# Reading a helical binder against a winged helix-turn-helix domain

The target is a winged helix-turn-helix domain-containing protein from Thiothrix, and the binder is a 71-residue minibinder.

Target sequence: MDEKKATPKAAHETQNHDSNSPTLLKPKSQREYRLLSALVKGEVMRYELDLIIGAQNSPEYVSRLRMAGWDIRTERIPMIDRDGHKVRVGRYKLSDEHRALAAKLLNNGG

Starting binder, the first baseline: DDADLSEAERRRRYERARALYQAASLRLWRYETENGPGGADRARLRALKREVRRRKDRFYDLLIRYGDLFQ

Predicted structure:
């Protein structure tokens, strides 16, 4: 119970944003843009992710934004699916820092 | 019906339906975790399952009807 996974979240070394660190890249597609915009507004569950992306591989676009440098965290939410089975549904959230940065980038080009 | 609802009102309705579905799902999860599939009070289990179905149906109805919130 107290013993979770062993791996700490390395994303907390954000002070490594020197000139050689990955920068936060603009979305490269409308799908990535819509996803980043939705993440600025709030947390995104898999249900909304599928609609935002409109493709079978919607989680791939979370991966693309992560590769672009965006700190997107995933939580697994207990739900009961359409067939009555227990499932854990992904919920995606930007860090507070990156949420603010994304809002600036999407609003002003800045 | 929905013809007069603002985007903000539709979003609030959707988010509430989502929260109620999540809460009902969690209640059923907890009940089954604590009581096991074979040891549960059958009437109570059926009531929890009916509640999940009701909230799920409303949630999916709004997810479909308000899908443009996510475009």

Structures and binding effects alike are computed here; none has been measured.

## Round 1: Arg18 to Glu, Leu26 to Arg

How is the favourability of binding affected by changing Arg18 to Glu and Leu26 to Arg? It is predicted to go down sharply, so the baseline stays.

Both residues sit on the binder's helix 1. In the baseline, Arg18 forms a salt bridge with the target's Glu48 and packs against Met45, while Leu26 rests on Pro78. The variant gets no trustworthy placement on the target. A likely reason is charge: Glu18 would face Glu48, negative against negative.

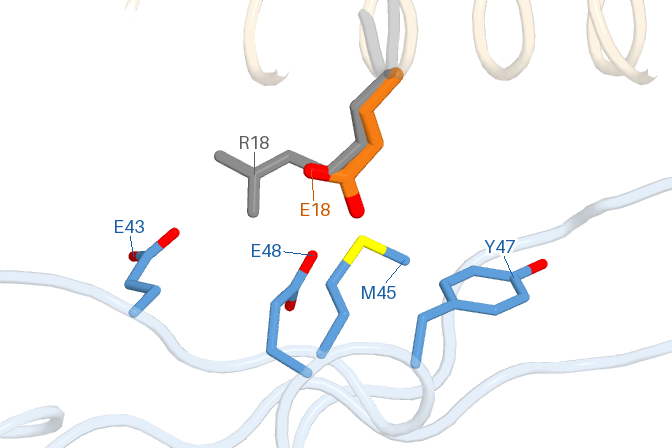
Close-up of Arg18 to Glu near the target's Glu43, Met45, Tyr47 and Glu48, with the variant laid onto the earlier design's pose; the old side chain is gray, the new one orange and the target's residues blue. These views use one predicted model apiece and draw its polar contacts as dashes; the description keeps to bonds found in a majority of the models.

## Round 2: Arg18 to Asp, Phe70 to Arg

Is the variant with Arg18 to Asp and Phe70 to Arg expected to keep, gain or lose binding? It is likely to lose much of it, and the baseline is unchanged.

Phe70, near the end of helix 2, packs against the target's Glu48 and Leu51. Here too the model finds no reliable docking, so neither new side chain has contacts to read. Asp18 again swaps a positive partner of Glu48 for a negative one, which probably hurts. How much Arg70 adds can't be separated.

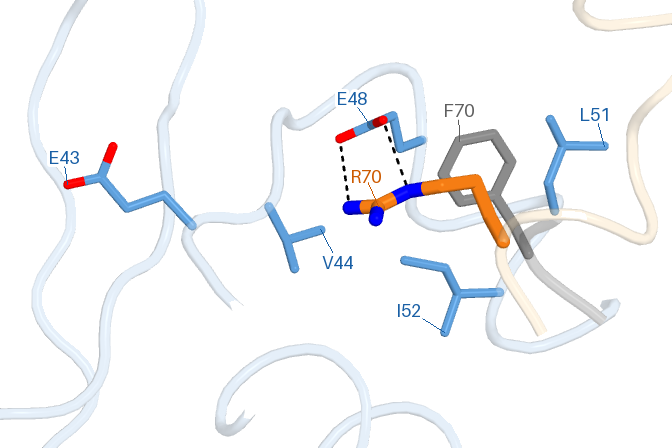
Close-up of Phe70 to Arg, with the target's Glu43, Val44, Glu48, Leu51 and Ile52.

## Round 3: Ser25 to Met, Leu26 to Asn, Thr33 to Ile

Do Ser25 to Met, Leu26 to Asn and Thr33 to Ile together undermine what the baseline already does well? Yes, severely, by the prediction; the baseline stands.

On helix 1, Ser25 packs on the target's Met79 and Ile80 and hydrogen-bonds to the backbone of Ile80. Leu26 covers Pro78, and Thr33 only grazes Lys86. The triple variant has no dependable pose. Methionine is larger than serine and cannot offer its hydroxyl, a plausible part of the problem.

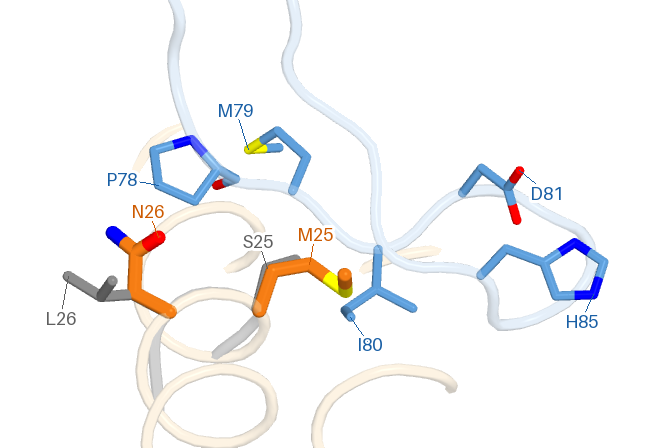
Close-up of Ser25 to Met and Leu26 to Asn, with the target's Pro78, Met79, Ile80, Asp81 and His85, the variant laid onto the earlier design's pose.

## Round 4: Tyr21 to Gln, Leu28 to Gly

Would Tyr21 to Gln with Leu28 to Gly tighten or loosen the grip on the target? Loosen it, the prediction says, by a clear margin. The baseline remains.

Tyr21, on helix 1, packs on the target's Met79 and hydrogen-bonds to the backbone of Ile80; Leu28 packs on Ile80. This variant still docks. Gln21 hydrogen-bonds to Tyr47 instead, and Gly28 scarcely reaches Ile80. Arg18 and Thr33 pick up new hydrogen bonds, but these seem not to repay the lost nonpolar contact.

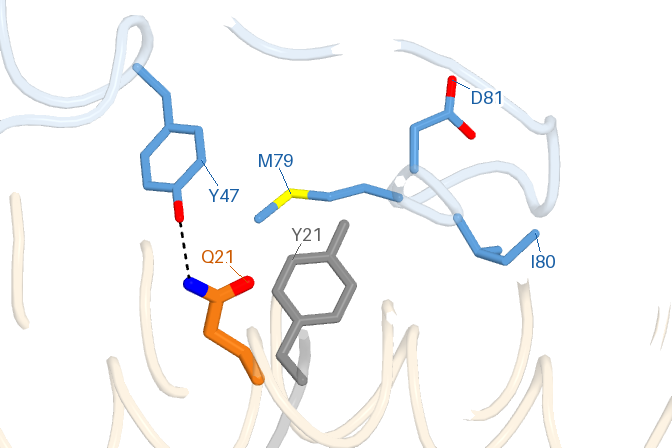
Close-up of Tyr21 to Gln, with the target's Tyr47, Met79, Ile80 and Asp81.

## Round 5: Arg18 to Lys, Phe70 to His

How do Arg18 to Lys and Phe70 to His affect the favourability of binding? It falls a long way in the prediction, and the baseline holds.

Lysine keeps the positive charge that arginine offers the target's Glu48, so this is a gentler change than Glu or Asp. Even so, no convincing pose emerges. Histidine is more polar than phenylalanine, which may suit the contact with Leu51 poorly, but the pair can't tell us which mutation matters more.

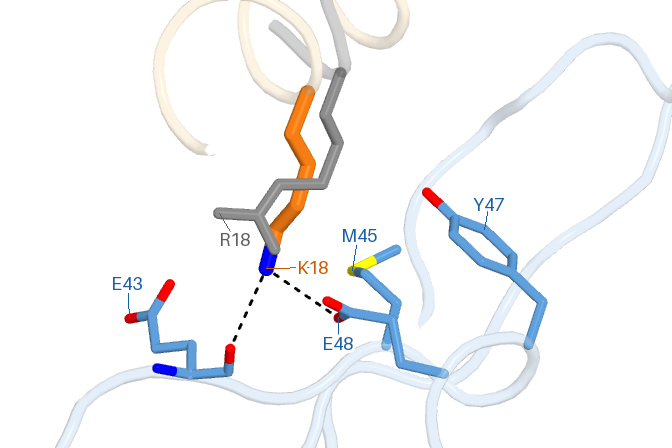
Close-up of Arg18 to Lys, with the target's Glu43, Met45, Tyr47 and Glu48.

## Round 6: Ser25 to Thr, Phe70 to Glu

Is the variant with Ser25 to Thr and Phe70 to Glu expected to keep, gain or lose binding? A heavy loss is likely, so the baseline carries on.

Threonine keeps serine's hydroxyl and adds only a little bulk beside the target's Met79 and Ile80. Glu70 is the harsher change: it replaces a greasy ring with a negative charge near Glu48, where repulsion is plausible. The binder's position can't be modelled with confidence, so the contacts don't settle the matter.

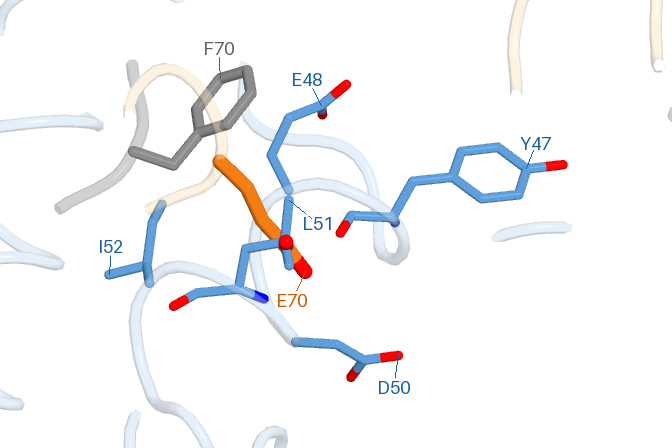
Close-up of Phe70 to Glu, with the target's Tyr47, Glu48, Asp50, Leu51 and Ile52, the variant laid onto the earlier design's pose.

## Round 7: Arg18 to Tyr, Phe59 to Tyr

Do Arg18 to Tyr and Phe59 to Tyr undermine the baseline's strengths? Yes, and the predicted damage is large. Nothing is carried forward.

Phe59 lies on helix 2 and packs against the target's Tyr47. Tyrosine keeps the ring there and adds a hydroxyl. At position 18, tyrosine gives up the positive charge that pairs with Glu48, the likelier fault. The modelled complex is too uncertain to show where either new ring would go.

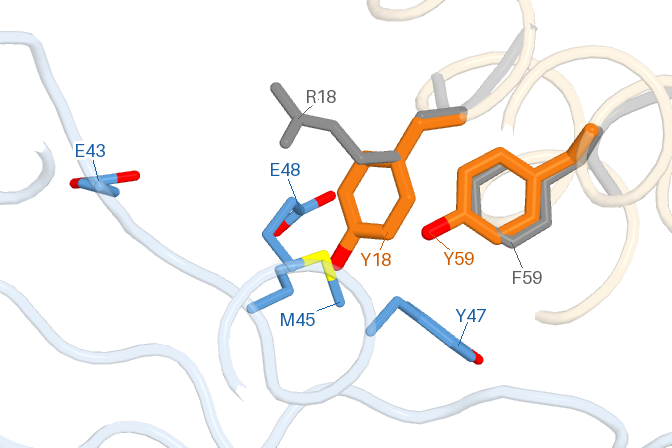
Close-up of Arg18 to Tyr and Phe59 to Tyr, with the target's Glu43, Met45, Tyr47 and Glu48, the variant laid onto the earlier design's pose.

## Round 8: Thr33 to Arg, Lys56 to Gln, Leu63 to Gln

Would Thr33 to Arg, Lys56 to Gln and Leu63 to Gln tighten or loosen the grip? Tighten it, according to the prediction, by a clear step. This triple variant becomes the new baseline.

On helix 2, Lys56 packs on the target's Arg82, two positive side chains together. Gln56 instead hydrogen-bonds to the backbone of Ile80 and Asp81, which may well help. Leu63 packs on Tyr47 and Leu51, whereas Gln63 only brushes them. Arg33 makes no steady contact, and Arg18 loses its packing on Met45. The gain belongs to the set.

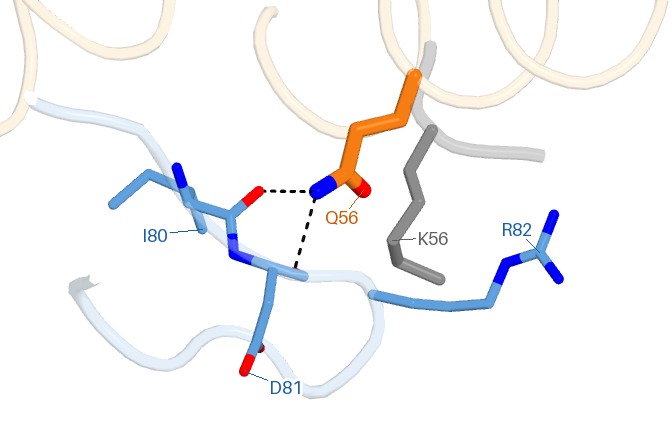
Close-up of Lys56 to Gln, with the target's Ile80, Asp81 and Arg82.

## Round 9: Ser25 to Asn, Arg33 to Glu

What do Ser25 to Asn and Arg33 to Glu do to the favourability of binding? They lower it greatly, in the prediction, and the baseline stays put.

Arg33 has no steady target contact to lose. Ser25 does: it still packs on the target's Met79 and Ile80 and bonds to the backbone of Ile80. Asparagine is polar but bulkier, and may not fit so close. With no believable pose, that remains a guess.

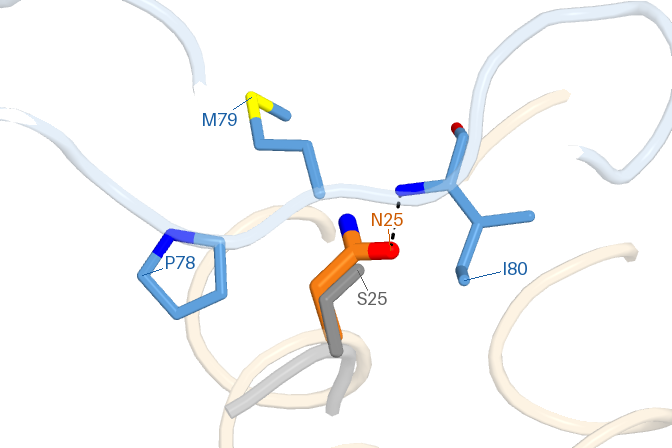
Close-up of Ser25 to Asn, with the target's Pro78, Met79 and Ile80.

## Round 10: Arg18 to Gln, Gln71 to Leu

Is the variant with Arg18 to Gln and Gln71 to Leu expected to keep, gain or lose binding? It is likely to lose a great deal, and the baseline is kept.

This time the binder docks, but in a different pose. Gln18 leaves the target's Glu43 and Glu48, packing on Met79 and hydrogen-bonding to the backbone of Ile80. Gln71, at the chain's end, merely skims Arg34, and Leu71 has no steady contact. Neutral glutamine can't form the salt bridge to Glu48, which may free the binder to shift.

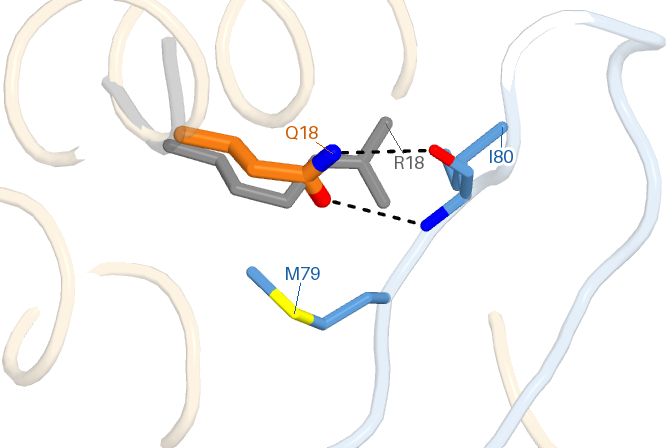
Close-up of Arg18 to Gln, with the target's Met79 and Ile80, the old binder laid onto the new pose.

## Round 11: Tyr21 to Glu, Gln22 to Met

Do Tyr21 to Glu and Gln22 to Met undermine what the baseline does well? Yes, badly, by the model's reckoning. The baseline is retained.

Glu21 has little more than a passing touch with the target's Met79 and Ile80, where Tyr21 packs and hydrogen-bonds. Next door, Met22 trades packing on Met79 for packing on Met45. Losing the aromatic ring for a charged side chain probably costs more than the methionine recovers.

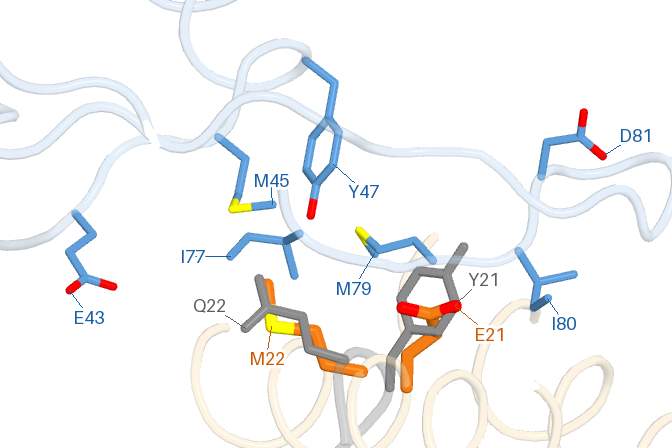
Close-up of Gln22 to Met and Tyr21 to Glu, with the target's Glu43, Met45, Tyr47, Ile77, Met79, Ile80 and Asp81.

## Round 12: Leu26 to Phe, Trp29 to Glu, Phe59 to Ile

Would Leu26 to Phe, Trp29 to Glu and Phe59 to Ile tighten or loosen the grip? Loosen it drastically, the prediction suggests, leaving the baseline in place.

Trp29 is the broadest contact on helix 1. It packs on the target's Pro78, Ile80, Lys86, Val87 and Arg88 and hydrogen-bonds to the backbone of Met79. Glutamate is far too small to cover that area, a probable reason that no secure pose appears. Phe59 also loses its ring, so the blame is shared.

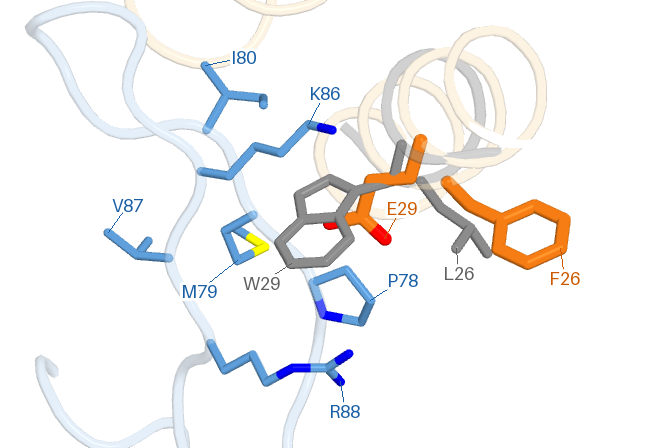
Close-up of Trp29 to Glu and Leu26 to Phe, with the target's Pro78, Met79, Ile80, Lys86, Val87 and Arg88, the variant laid onto the earlier design's pose.

## Round 13: Ser25 to Phe, Glu32 to Trp

How is the favourability of binding changed by Ser25 to Phe and Glu32 to Trp? The prediction has it dropping steeply, so the baseline persists.

Glu32, farther along helix 1, forms a salt bridge with the target's Lys86. Tryptophan has no charge to offer it. Phenylalanine, meanwhile, is much larger than the serine tucked against Met79 and Ile80. Either change could plausibly unsettle the docking, which the model can't resolve.

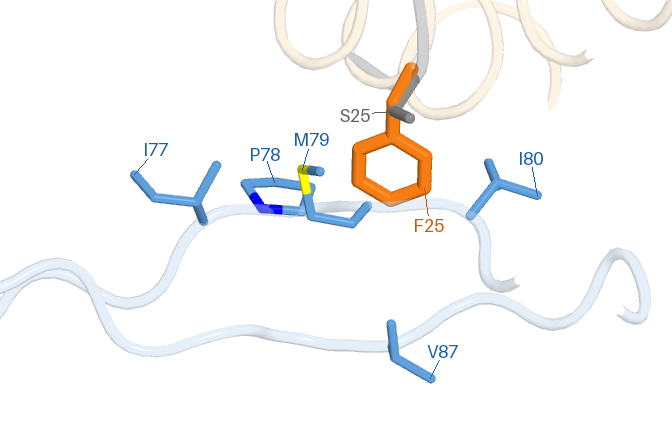
Close-up of Ser25 to Phe, with the target's Ile77, Pro78, Met79, Ile80 and Val87, the variant laid onto the earlier design's pose.

## Round 14: Leu26 to Phe, Glu32 to Ala

Is the variant with Leu26 to Phe and Glu32 to Ala expected to keep, gain or lose binding? Once more a large loss is likely, and the baseline does not move.

Alanine removes the negative charge that Glu32 presents to the target's Lys86, and with it the salt bridge. Phe26 stays nonpolar opposite Pro78 but is bulkier than leucine. The lost charge pair is a reasonable suspect, though the absence of a firm pose leaves the two mutations entangled.

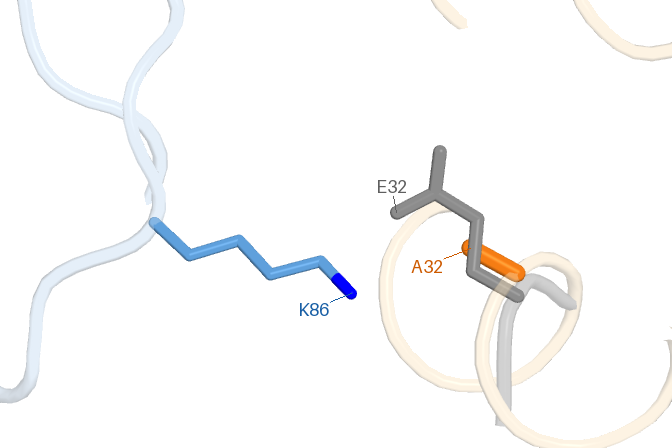
Close-up of Glu32 to Ala, with the target's Lys86, the variant laid onto the earlier design's pose.

## Round 15: Gln56 to Ala, Gln63 to Phe

Do Gln56 to Ala and Gln63 to Phe undermine the baseline's work? No, the pair is predicted to keep pace, about level. The baseline is not replaced.

Ala56 gives up the hydrogen bonds to the backbone of the target's Ile80 and Asp81 and touches nothing steadily. Phe63 packs on Tyr47 and Leu51, which Gln63 barely meets. The new nonpolar contact may offset the lost polar one.

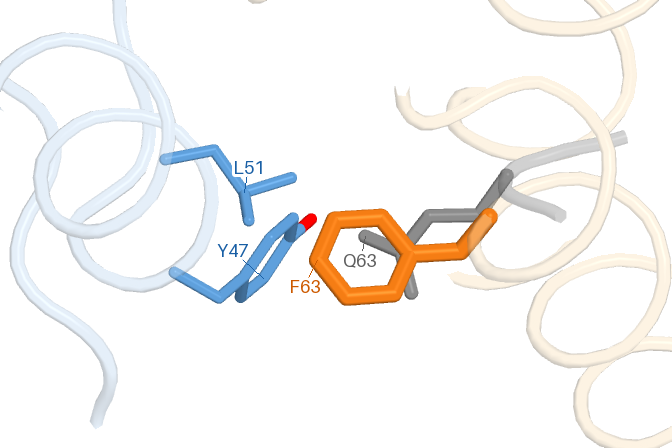
Close-up of Gln63 to Phe, with the target's Tyr47 and Leu51.

## Round 16: Arg11 to Glu, Tyr14 to Leu, Gln22 to Leu

Would Arg11 to Glu, Tyr14 to Leu and Gln22 to Leu tighten or loosen the grip? Loosen it considerably, in the model's view; the baseline survives.

Arg11 sits near the target's Lys41, like charge beside like, so glutamate looks sensible there on charge alone. But Tyr14 packs on Glu48 and hydrogen-bonds to it, and leucine can't make that bond. This may outweigh any benefit at position 11, though no solid pose exists to confirm it.

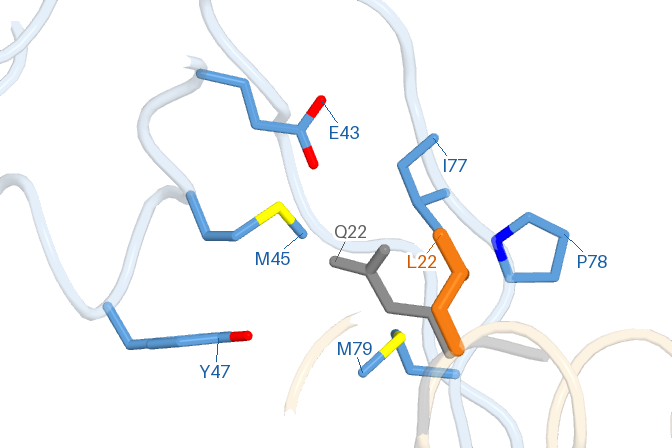
Close-up of Gln22 to Leu, with the target's Glu43, Met45, Tyr47, Ile77, Pro78 and Met79, the variant laid onto the earlier design's pose.

## Round 17: Ala3 to Glu, Val52 to Ile

How do Ala3 to Glu and Val52 to Ile affect the favourability of binding? It goes up clearly in the prediction, and this variant becomes the baseline.

Val52, on helix 2, packs on the target's Ile80, and Ile52 does the same with slightly more nonpolar bulk, which may help. Position 3, in a loop, has no steady target contact before or after. The contacts alone don't explain the gain.

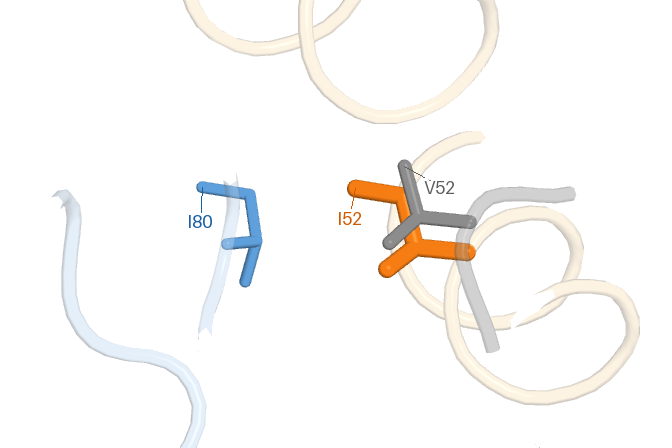
Close-up of Val52 to Ile, with the target's Ile80.

## Round 18: Tyr60 to His, Ile64 to Arg

Is the variant with Tyr60 to His and Ile64 to Arg expected to keep, gain or lose binding? It is likely to gain, by a clear step, and it takes over as the baseline.

Both positions are on helix 2. Tyr60 packs on the target's Arg82, while His60 hardly meets it; position 64 has no steady target contact either way. Arg18 regains its packing on Met45, but the contacts offer no full account of the improvement.

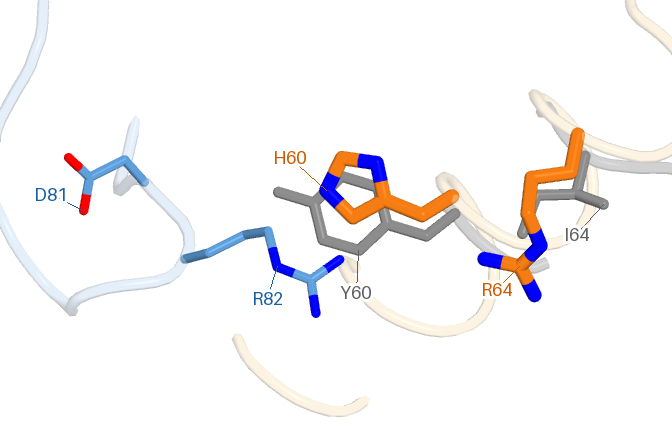
Close-up of Tyr60 to His and Ile64 to Arg, with the target's Asp81 and Arg82.

## The final design

The best design is the one from round 18, which also carries the mutations kept from rounds 8 and 17. It is predicted to bind far better than the starting binder, and its modelled interface is confident.

Final binder: DDEDLSEAERRRRYERARALYQAASLRLWRYERENGPGGADRARLRALKREIRRRQDRFHDLQRRYGDLFQ

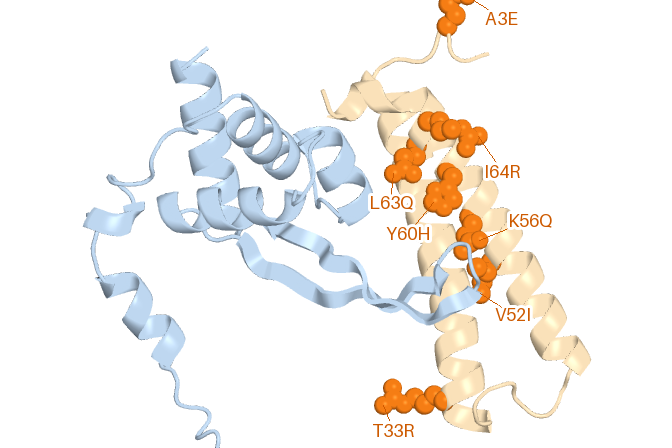
The whole final complex, with the target pale blue, the binder pale orange and the side chains that differ from the start shown as orange spheres.

## What this target wants from a binder

Every round combines mutations, so lessons about single positions stay tentative. The predictions favor a helix 1 that keeps Arg18 against the target's Glu48: Glu, Asp, Lys, Tyr and Gln all appear in losing sets. They favor Glu32 opposite Lys86, and Tyr14 beside Glu48.

Around Met79 and Ile80, they favor an aromatic Tyr21 and a small Ser25; every replacement tried at 25 is larger, and every one loses. Broad, aromatic Trp29 and nonpolar Leu26 suit the surface around Pro78.

On helix 2, Phe59 by Tyr47 and Phe70 by Leu51 are best left as they are, and polar or charged substitutes at 70 are best avoided. A nonpolar residue at 52 suits Ile80. Positions 56 and 63 look more forgiving: glutamine works at both, and the Ala56 and Phe63 pair comes out about level. Changes at 3, 33, 60 and 64 can accompany gains with little or no direct contact, though Ile33 and Glu33 appear only in losing sets.